Mutating a minibinder against 6-carboxy-5,6,7,8-tetrahydropterin synthase

The target is 6-carboxy-5,6,7,8-tetrahydropterin synthase from a marine sediment metagenome, possibly just one domain of it. All structures and binding effects here are computed, so however plausible, they are predictions and not measurements.

Target sequence: MIITISRSIEIDAGHRVPFHISKCKHLHGHRWKITAFLRAECVVPDDMRAADSGMVLDYGVLKSIMMEHIHDVFDHRMILWAEDPIQCFRDKIYVVTALIPNQPLDEYLEMTEEGLGTSVVVVPMIPTAENLARYWAELIDPYIRAKLAAPARLIGLEVQETPNSTATHWIE

Starting binder, 70 residues: MEKVEFAIREDYILLRGEKINIKIPKEDIISLDIEELDDDLYFITLIANLRLKGKEKDPYIFLIFMEKEN

Folding the sequences together gives this model.
């Protein structure tokens, strides 16, 4: 039996598409939903109560691969093309998560040096949703092949930039 | 990833966290744009002039993800 399974992660990341004629040429942020699709071949024995009936892919391993190679690299980063002209400002771009203040504001201290590190992550292509879908699929595919059972293969990766804007890279 | 308190006050903007602790006077704010994203998230672009020790005042870009309150 052949089944398709999927796993999603989310990241909060900025990007820009240089040379675009719309708002996309500016630095812009999204909550991205990234879904890996795998095809698995399962054994369906005559007795569906058998221990190996409907063999379950280890979703924990798949999640760990996606977290290590996508989430932990790109979450709360500004994704810039290696040849993007804005690279000249890379040391002056910061991505942060904001909290609503829950305590009184006191007199402020001086700015600390540690707060001025770069938040940029560099990719070798213009970081459109279409290109990122391909790039992220290529990043995780070797680990999927190495760490999951032999019949399970990555067949696609979907990048949802907004609820209504989705790109999917399918693998042959 | 740096988590910071973000506040807009009459005469300044505040970013206060463990590694970033800055108070930006209104005259040093170049641009502030607040966009509501679809999933209870604000995306804030703040461009402001900051002076690092021993350097001239220079523009910096803060991209801020902020969850909506309950």
């Amino acid at each position: 039996m052949i089944i398709t399974i999927s796993r999603s992660i989310e990241i909060d990341a900025g990007h820009r598409v240089p040379f675009h004629i719309s708002k996309c040429k500016h630095l812009h942020g999204h909550r991205w939903k990234i879904t890996a699709f795998l095809r698995a071949e399962c054994v369906v024995p005559d007795d569906m109560r058998a221990a190996d009936s409907g063999m379950v892919l280890d979703y924990g391993v798949l999640k760990s691969i996606m977290m290590e190679h996508i989430h932990d690299v790109f979450d709360h980063r500004m994704i810039l093309w290696a040849e993007d002209p804005i690279q000249c400002f890379r040391d002056k771009i910061y991505v942060v998560t904001a909290l609503i203040p829950n305590q009184p504001l006191d007199e402020y201290l001086e700015m600390t040096e540690e707060g001025l590190g770069t938040s940029v992550v560099v990719v070798p292509m213009i970081p459109t949703a279409e290109n990122l879908a391909r790039y992220w699929a290529e990043l995780i595919d070797p680990y999927i092949r190495a760490k999951l059972a032999a019949p399970a293969r990555l067949i696609g990766l979907e990048v949802q930039e907004t609820p209504n804007s989705t790109a999917t890279h399918w693998i042959e | 990833m740096e988590k910071v308190e973000f506040a807009i006050r009459e005469d300044y903007i505040l970013l206060r966290g463990e590694k970033i602790n800055i108070k930006i006077p209104k005259e040093d704010i170049i641009s502030l744009d607040i966009e509501e994203l679809d999933d209870d998230l604000y995306f804030i672009t703040l461009i402001a002039n900051l002076r690092l020790k021993g350097k001239e005042k220079d523009p910096y870009i803060f991209l801020i993800f902020m969850e909506k309150e309950n």

The binder pairs with the target through backbone hydrogen bonds. Its first strand runs along target Thr97 to Leu99, and its sixth along target Lys92 to Ala98. Its second and third strands meet target Leu105, Tyr108 and Met111, while the fourth and fifth face target His28 to Arg31. Salt bridges join binder Asp58 to target Lys92 and binder Glu67 to target Arg31.

Each round makes one mutation in the running best, which at first is this starting binder.

1. R16E reverses the charge of a second-strand arginine that lies against target Leu105 and Tyr108. What R16E does to predicted binding is weaken it, and Arg16 stays. The glutamate only grazes target Leu105 and no longer reaches Tyr108. Arginine's longer side chain probably covers this nonpolar patch better than a carboxylate can.

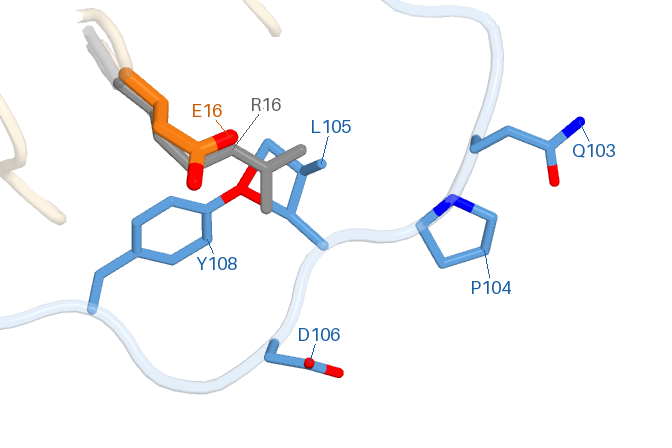
R16E beside target Leu105 and Tyr108, with the old side chain gray, the new one orange and target residues blue. Here and below, any dashes link polar atoms that lie close in one sampled model; the text goes by what most predictions agree on, which may be fewer bonds.

2. V4W enlarges a first-strand valine that touches target Val96 and pairs with the backbone of Thr97 and Leu99. In terms of predicted binding, V4W leaves the binder on par with the running best, so it is not kept. Tryptophan adds contact with target Ala98 and Leu116, but binder Glu2 loses its hold on target Val96 and Thr97. The gains and losses may cancel.

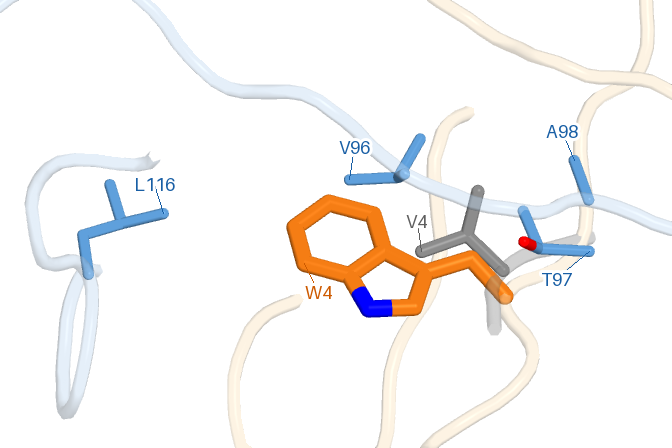
V4W with target Val96, Thr97, Ala98 and Leu116.

3. L63R puts a charge in the sixth strand, where leucine rests on target Met78 and Val95 and bonds to the backbone of Tyr94 and Val96. The variant is predicted to bind far more loosely than the running best and is dropped. It has no reliable modelled placement, so its contacts cannot be read. A likely cause is the cost of burying a charge at a nonpolar site within the strand pairing.

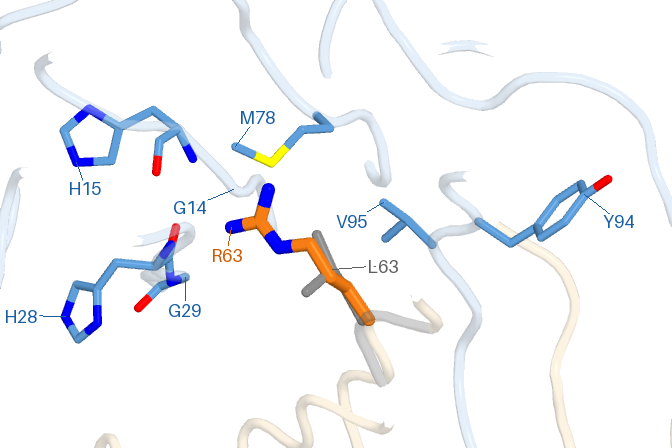
L63R laid onto the earlier design's pose, near target Met78, Tyr94 and Val95.

4. E18L replaces a binder loop glutamate that has no lasting contact with the target. Following E18L, the binder is expected to bind about as strongly as before, and Glu18 stays. Leucine finds no partner either, which suggests that a nonpolar side chain has nothing to bury itself against here.

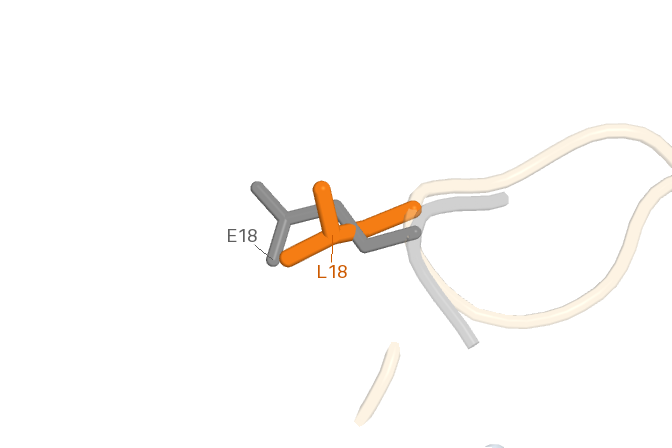
E18L, with no target residue near enough to draw.

5. I64L exchanges isomers at a sixth-strand position touching target Val96 and Ala98. What I64L does to modelled binding is strengthen it, and the variant becomes the running best. Leucine keeps the same partners while contacts shift elsewhere: binder Lys3 reaches target Thr97, binder Glu5 bonds to the backbone of target Asn102, and some other packing is lost. Moving the side chain's branch point may let the strands settle better, though the contacts do not establish this.

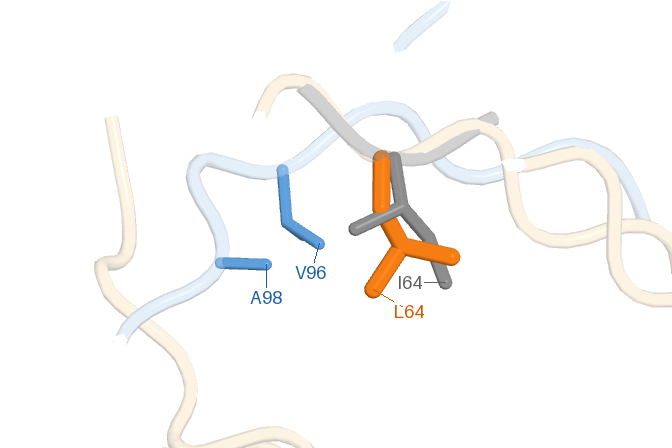
I64L with target Val96 and Ala98.

6. I61V trims a sixth-strand isoleucine that contacts target Leu27 and Ile93. In terms of computed binding, I61V makes the binder roughly equal to the running best and is set aside. Valine loses target Leu27 but keeps Ile93 and the backbone bonds to Lys92 and Tyr94, so the lost contact seems to matter little.

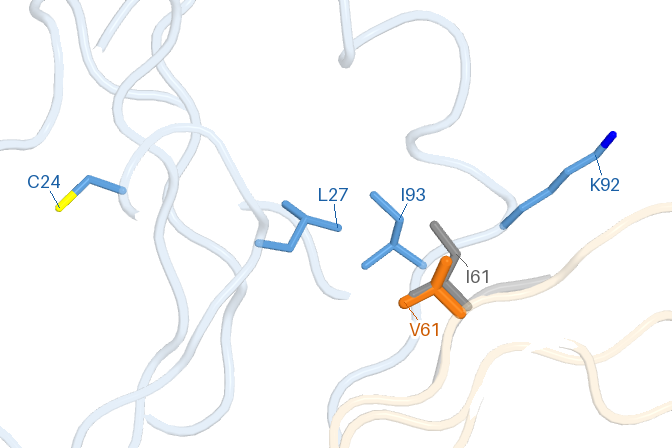
I61V with target Leu27, Lys92 and Ile93.

7. K3Q removes the charge from a first-strand lysine lying along target Thr97 and Leu99. The predicted outcome is a binder level with the running best, and Lys3 stays. Glutamine meets the same residues, so the positive charge appears unnecessary.

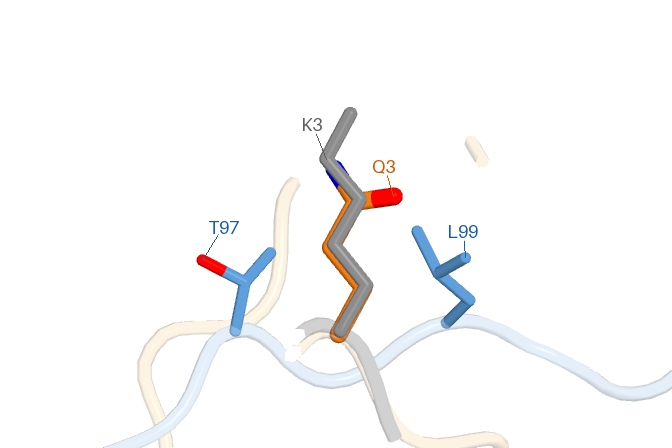
K3Q with target Thr97 and Leu99.

8. F6Y adds a hydroxyl to a first-strand phenylalanine whose backbone bonds to target Leu99. Following F6Y, the binder is predicted to bind much more weakly, and Phe6 stays. Tyrosine touches target Leu99, Ile100 and Pro101, and its backbone now pairs with Ile100 and Asn102. Binder Val4 also trades its backbone bond to target Leu99 for one to Ala98. The hydroxyl seems to push the pairing out of register, at a cost the new contacts do not repay.

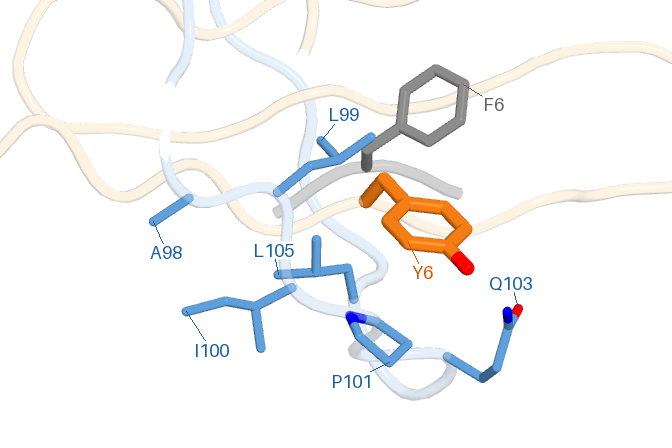
F6Y with target Ala98, Leu99, Ile100 and Pro101.

9. I61Y puts an aromatic ring in place of the isoleucine beside target Leu27 and Ile93. What I61Y does to predicted binding is leave it about as it is, so Ile61 stays. Tyrosine preserves those contacts and the backbone pairing. Taken with I61V, this suggests that side-chain size matters little here while the pairing holds.

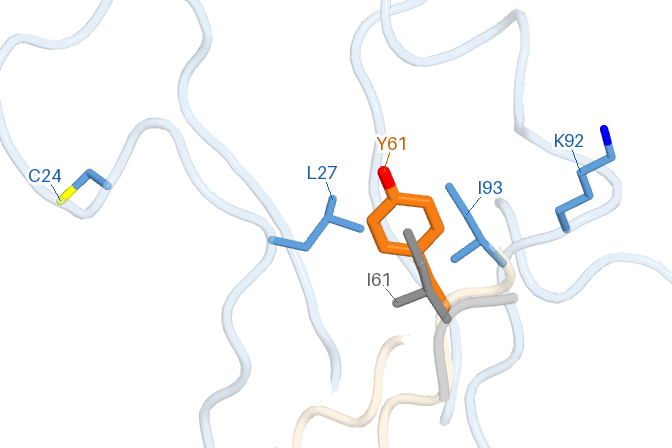
I61Y with target Cys24, Leu27 and Ile93.

10. Y60F takes the hydroxyl off a sixth-strand tyrosine set against target Lys92 and Tyr94. In terms of expected binding, Y60F puts the binder on par with the running best and is not carried forward. Phenylalanine has the same partners, so the ring probably does the work.

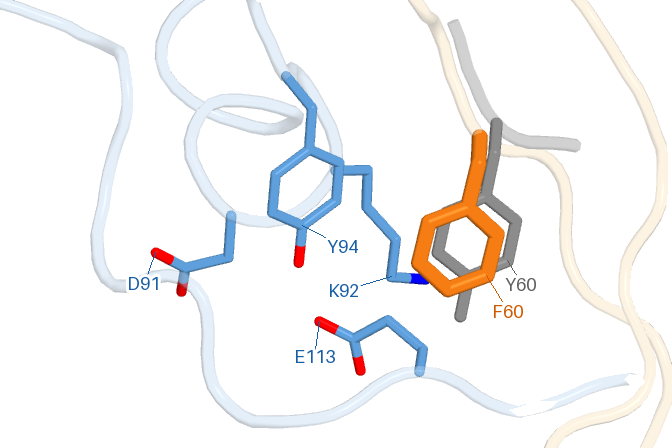
Y60F with target Lys92 and Tyr94.

11. L14Y replaces a second-strand leucine that now touches target Leu105 and Leu109. The variant is predicted to bind more tightly than the running best and takes its place. Tyrosine has the same neighbours, so the contacts alone do not explain the gain. Its broad ring may cover these leucines more fully.

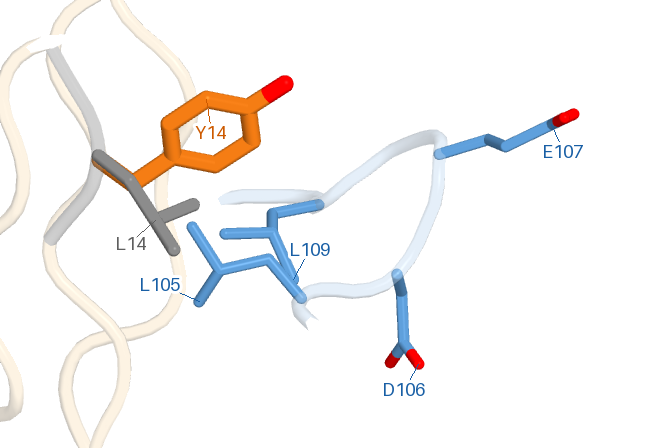
L14Y with target Leu105 and Leu109.

12. M1H changes the binder's first residue, a methionine that only brushes target His76 and Val95. Following M1H, the binder is predicted to bind more strongly and becomes the running best. Histidine sits against target His76 and hydrogen-bonds to it and to Thr97, plausibly anchoring a loose chain end. Farther away, binder Tyr14, Arg16 and Asn21 gain contact with target Tyr108, which may also help.

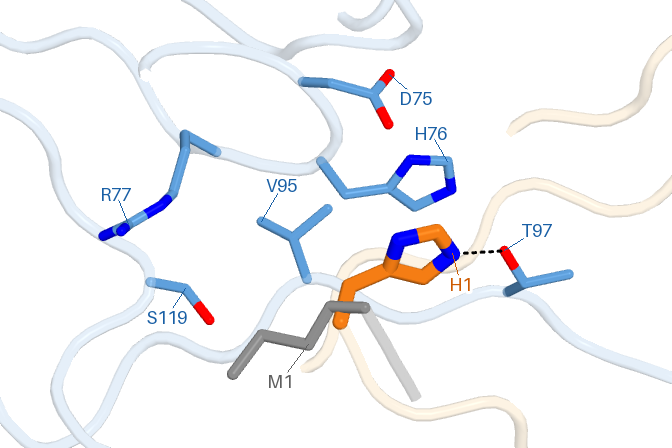
M1H with target His76, Val95 and Thr97.

13. L52M puts a longer, more flexible side chain in place of a loop leucine next to target Glu113. What L52M does to computed binding is leave it much the same, and Leu52 stays. Methionine keeps that contact and also reaches target Met111, but perhaps buries too little extra surface to matter.

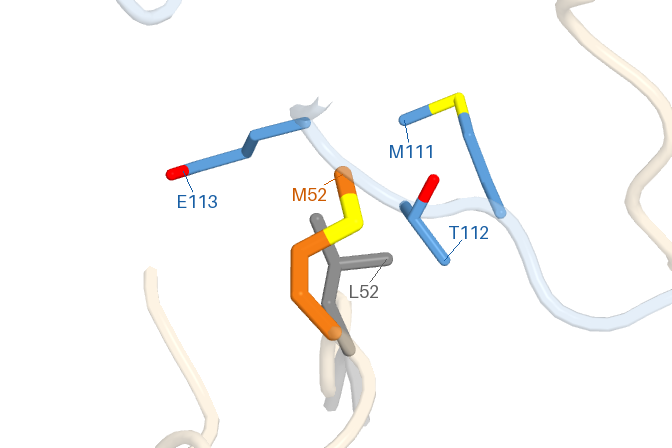
L52M with target Met111, Thr112 and Glu113.

14. E5V replaces a first-strand glutamate that leans on target Pro101 and hydrogen-bonds to the backbone of Asn102. In terms of predicted binding, E5V makes the binder inferior to the running best and is dropped. Valine touches target Pro101 and Leu105 but cannot make that hydrogen bond, and binder Arg16 loses its bond to the backbone of target Pro104. These polar links to the loop seem worth more than the added nonpolar contact.

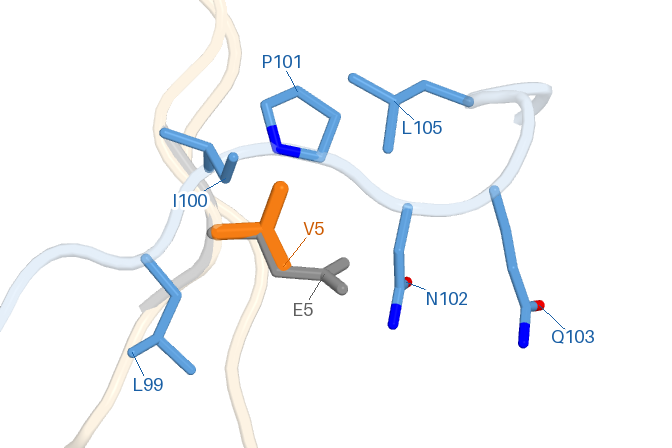
E5V with target Pro101, Asn102 and Leu105.

15. F65D puts a small acid in place of a sixth-strand ring nestled among target Asp12, Ala13, Gly29, His30 and Val95. The computed outcome is a binder about even with the running best, and Phe65 stays. Aspartate keeps the backbone pairing and hydrogen-bonds to target His76 and Thr97, while binder Phe43 picks up target Asp12 and His30. These gains may offset both the lost ring and the like charge of target Asp12 nearby.

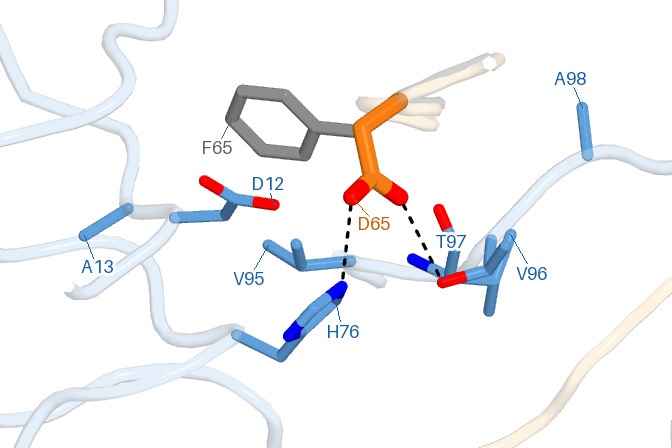
F65D with target Asp12, His76, Val95 and Thr97.

16. K3W brings a bulky ring to the position where lysine meets target Thr97 and Leu99. Following K3W, the binder is expected to bind about as strongly as before, so the mutation is not kept. Tryptophan finds no new partners, and binder His1 loses its hydrogen bond to target His76. Together with K3Q, this points to a tolerant position.

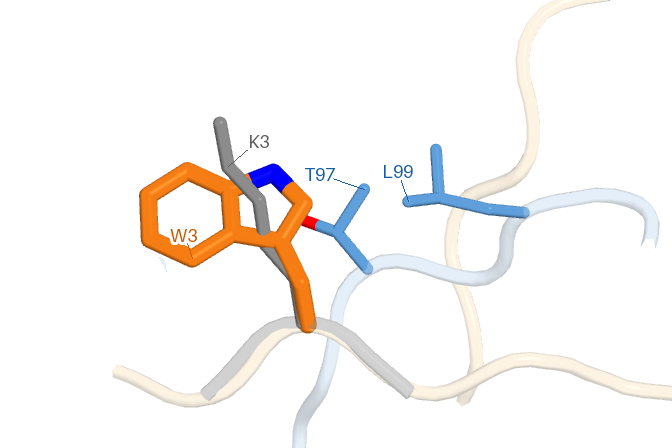
K3W with target Thr97 and Leu99.

17. E35D shortens a fourth-strand glutamate in marginal contact with target His28. What E35D does to modelled binding is leave it essentially unchanged, and Glu35 stays. Aspartate makes no persistent contact, suggesting that the link to target His28 contributes little.

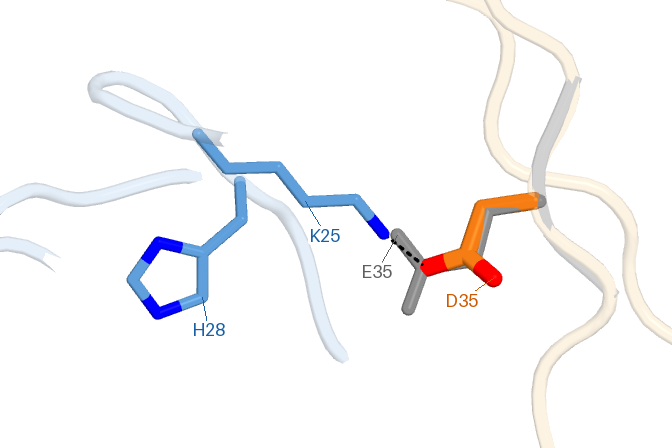
E35D with target Lys25 and His28.

18. P59I replaces a sixth-strand proline that just skims target Lys92. In terms of predicted binding, P59I leaves the binder level with the running best and is not adopted. Isoleucine makes the same glancing contact, so the position is probably too peripheral to matter much.

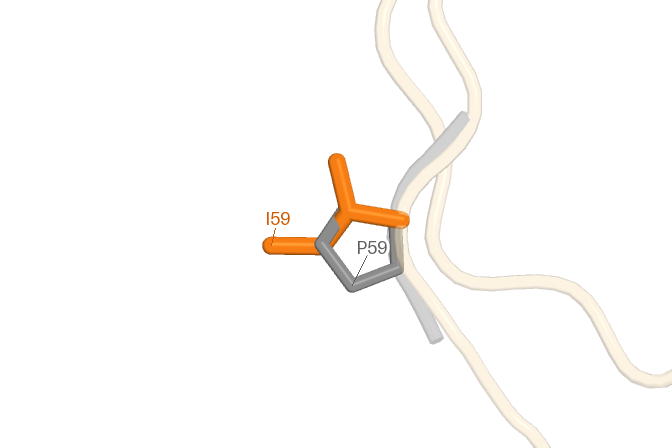
P59I, with no target residue close enough to be shown.

The best design overall carries I64L, L14Y and M1H. It is predicted to bind far better than the starting binder, and its interface is modelled with confidence.

Final binder: HEKVEFAIREDYIYLRGEKINIKIPKEDIISLDIEELDDDLYFITLIANLRLKGKEKDPYIFLLFMEKEN

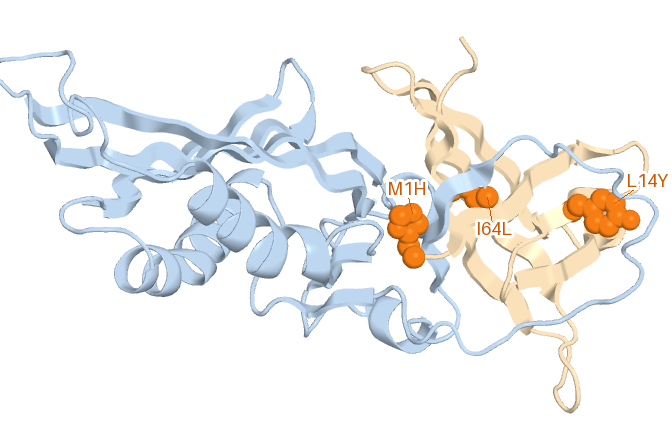
The final complex, with the target pale blue, the binder pale orange and the side chains that differ from the start as orange spheres.

Against this target, the predictions favor a binder whose first and sixth strands stay paired, in register, with target Lys92 to Leu99. On the binder's sixth strand they favor Leu63 against target Met78 and Val95, and leucine over isoleucine at position 64, against target Val96 and Ala98. At the binder's N-terminal end they favor phenylalanine at 6 and side chains that can hydrogen-bond: His1 to target His76 and Thr97, and binder Glu5 to the backbone of target Asn102. The target loop around Leu105 and Tyr108 appears to suit broad or long side chains, with binder Tyr14 and Arg16 both covering it and bonding to its backbone in the final model.

The predictions disfavor arginine at binder position 63 and tyrosine at 6 most strongly, followed by glutamate at 16 and valine at 5. Binder positions 3, 4, 18, 35, 52, 59, 60, 61 and 65 accept the replacements tried with no clear predicted gain, so extra bulk or an extra contact is not in itself expected to tighten binding.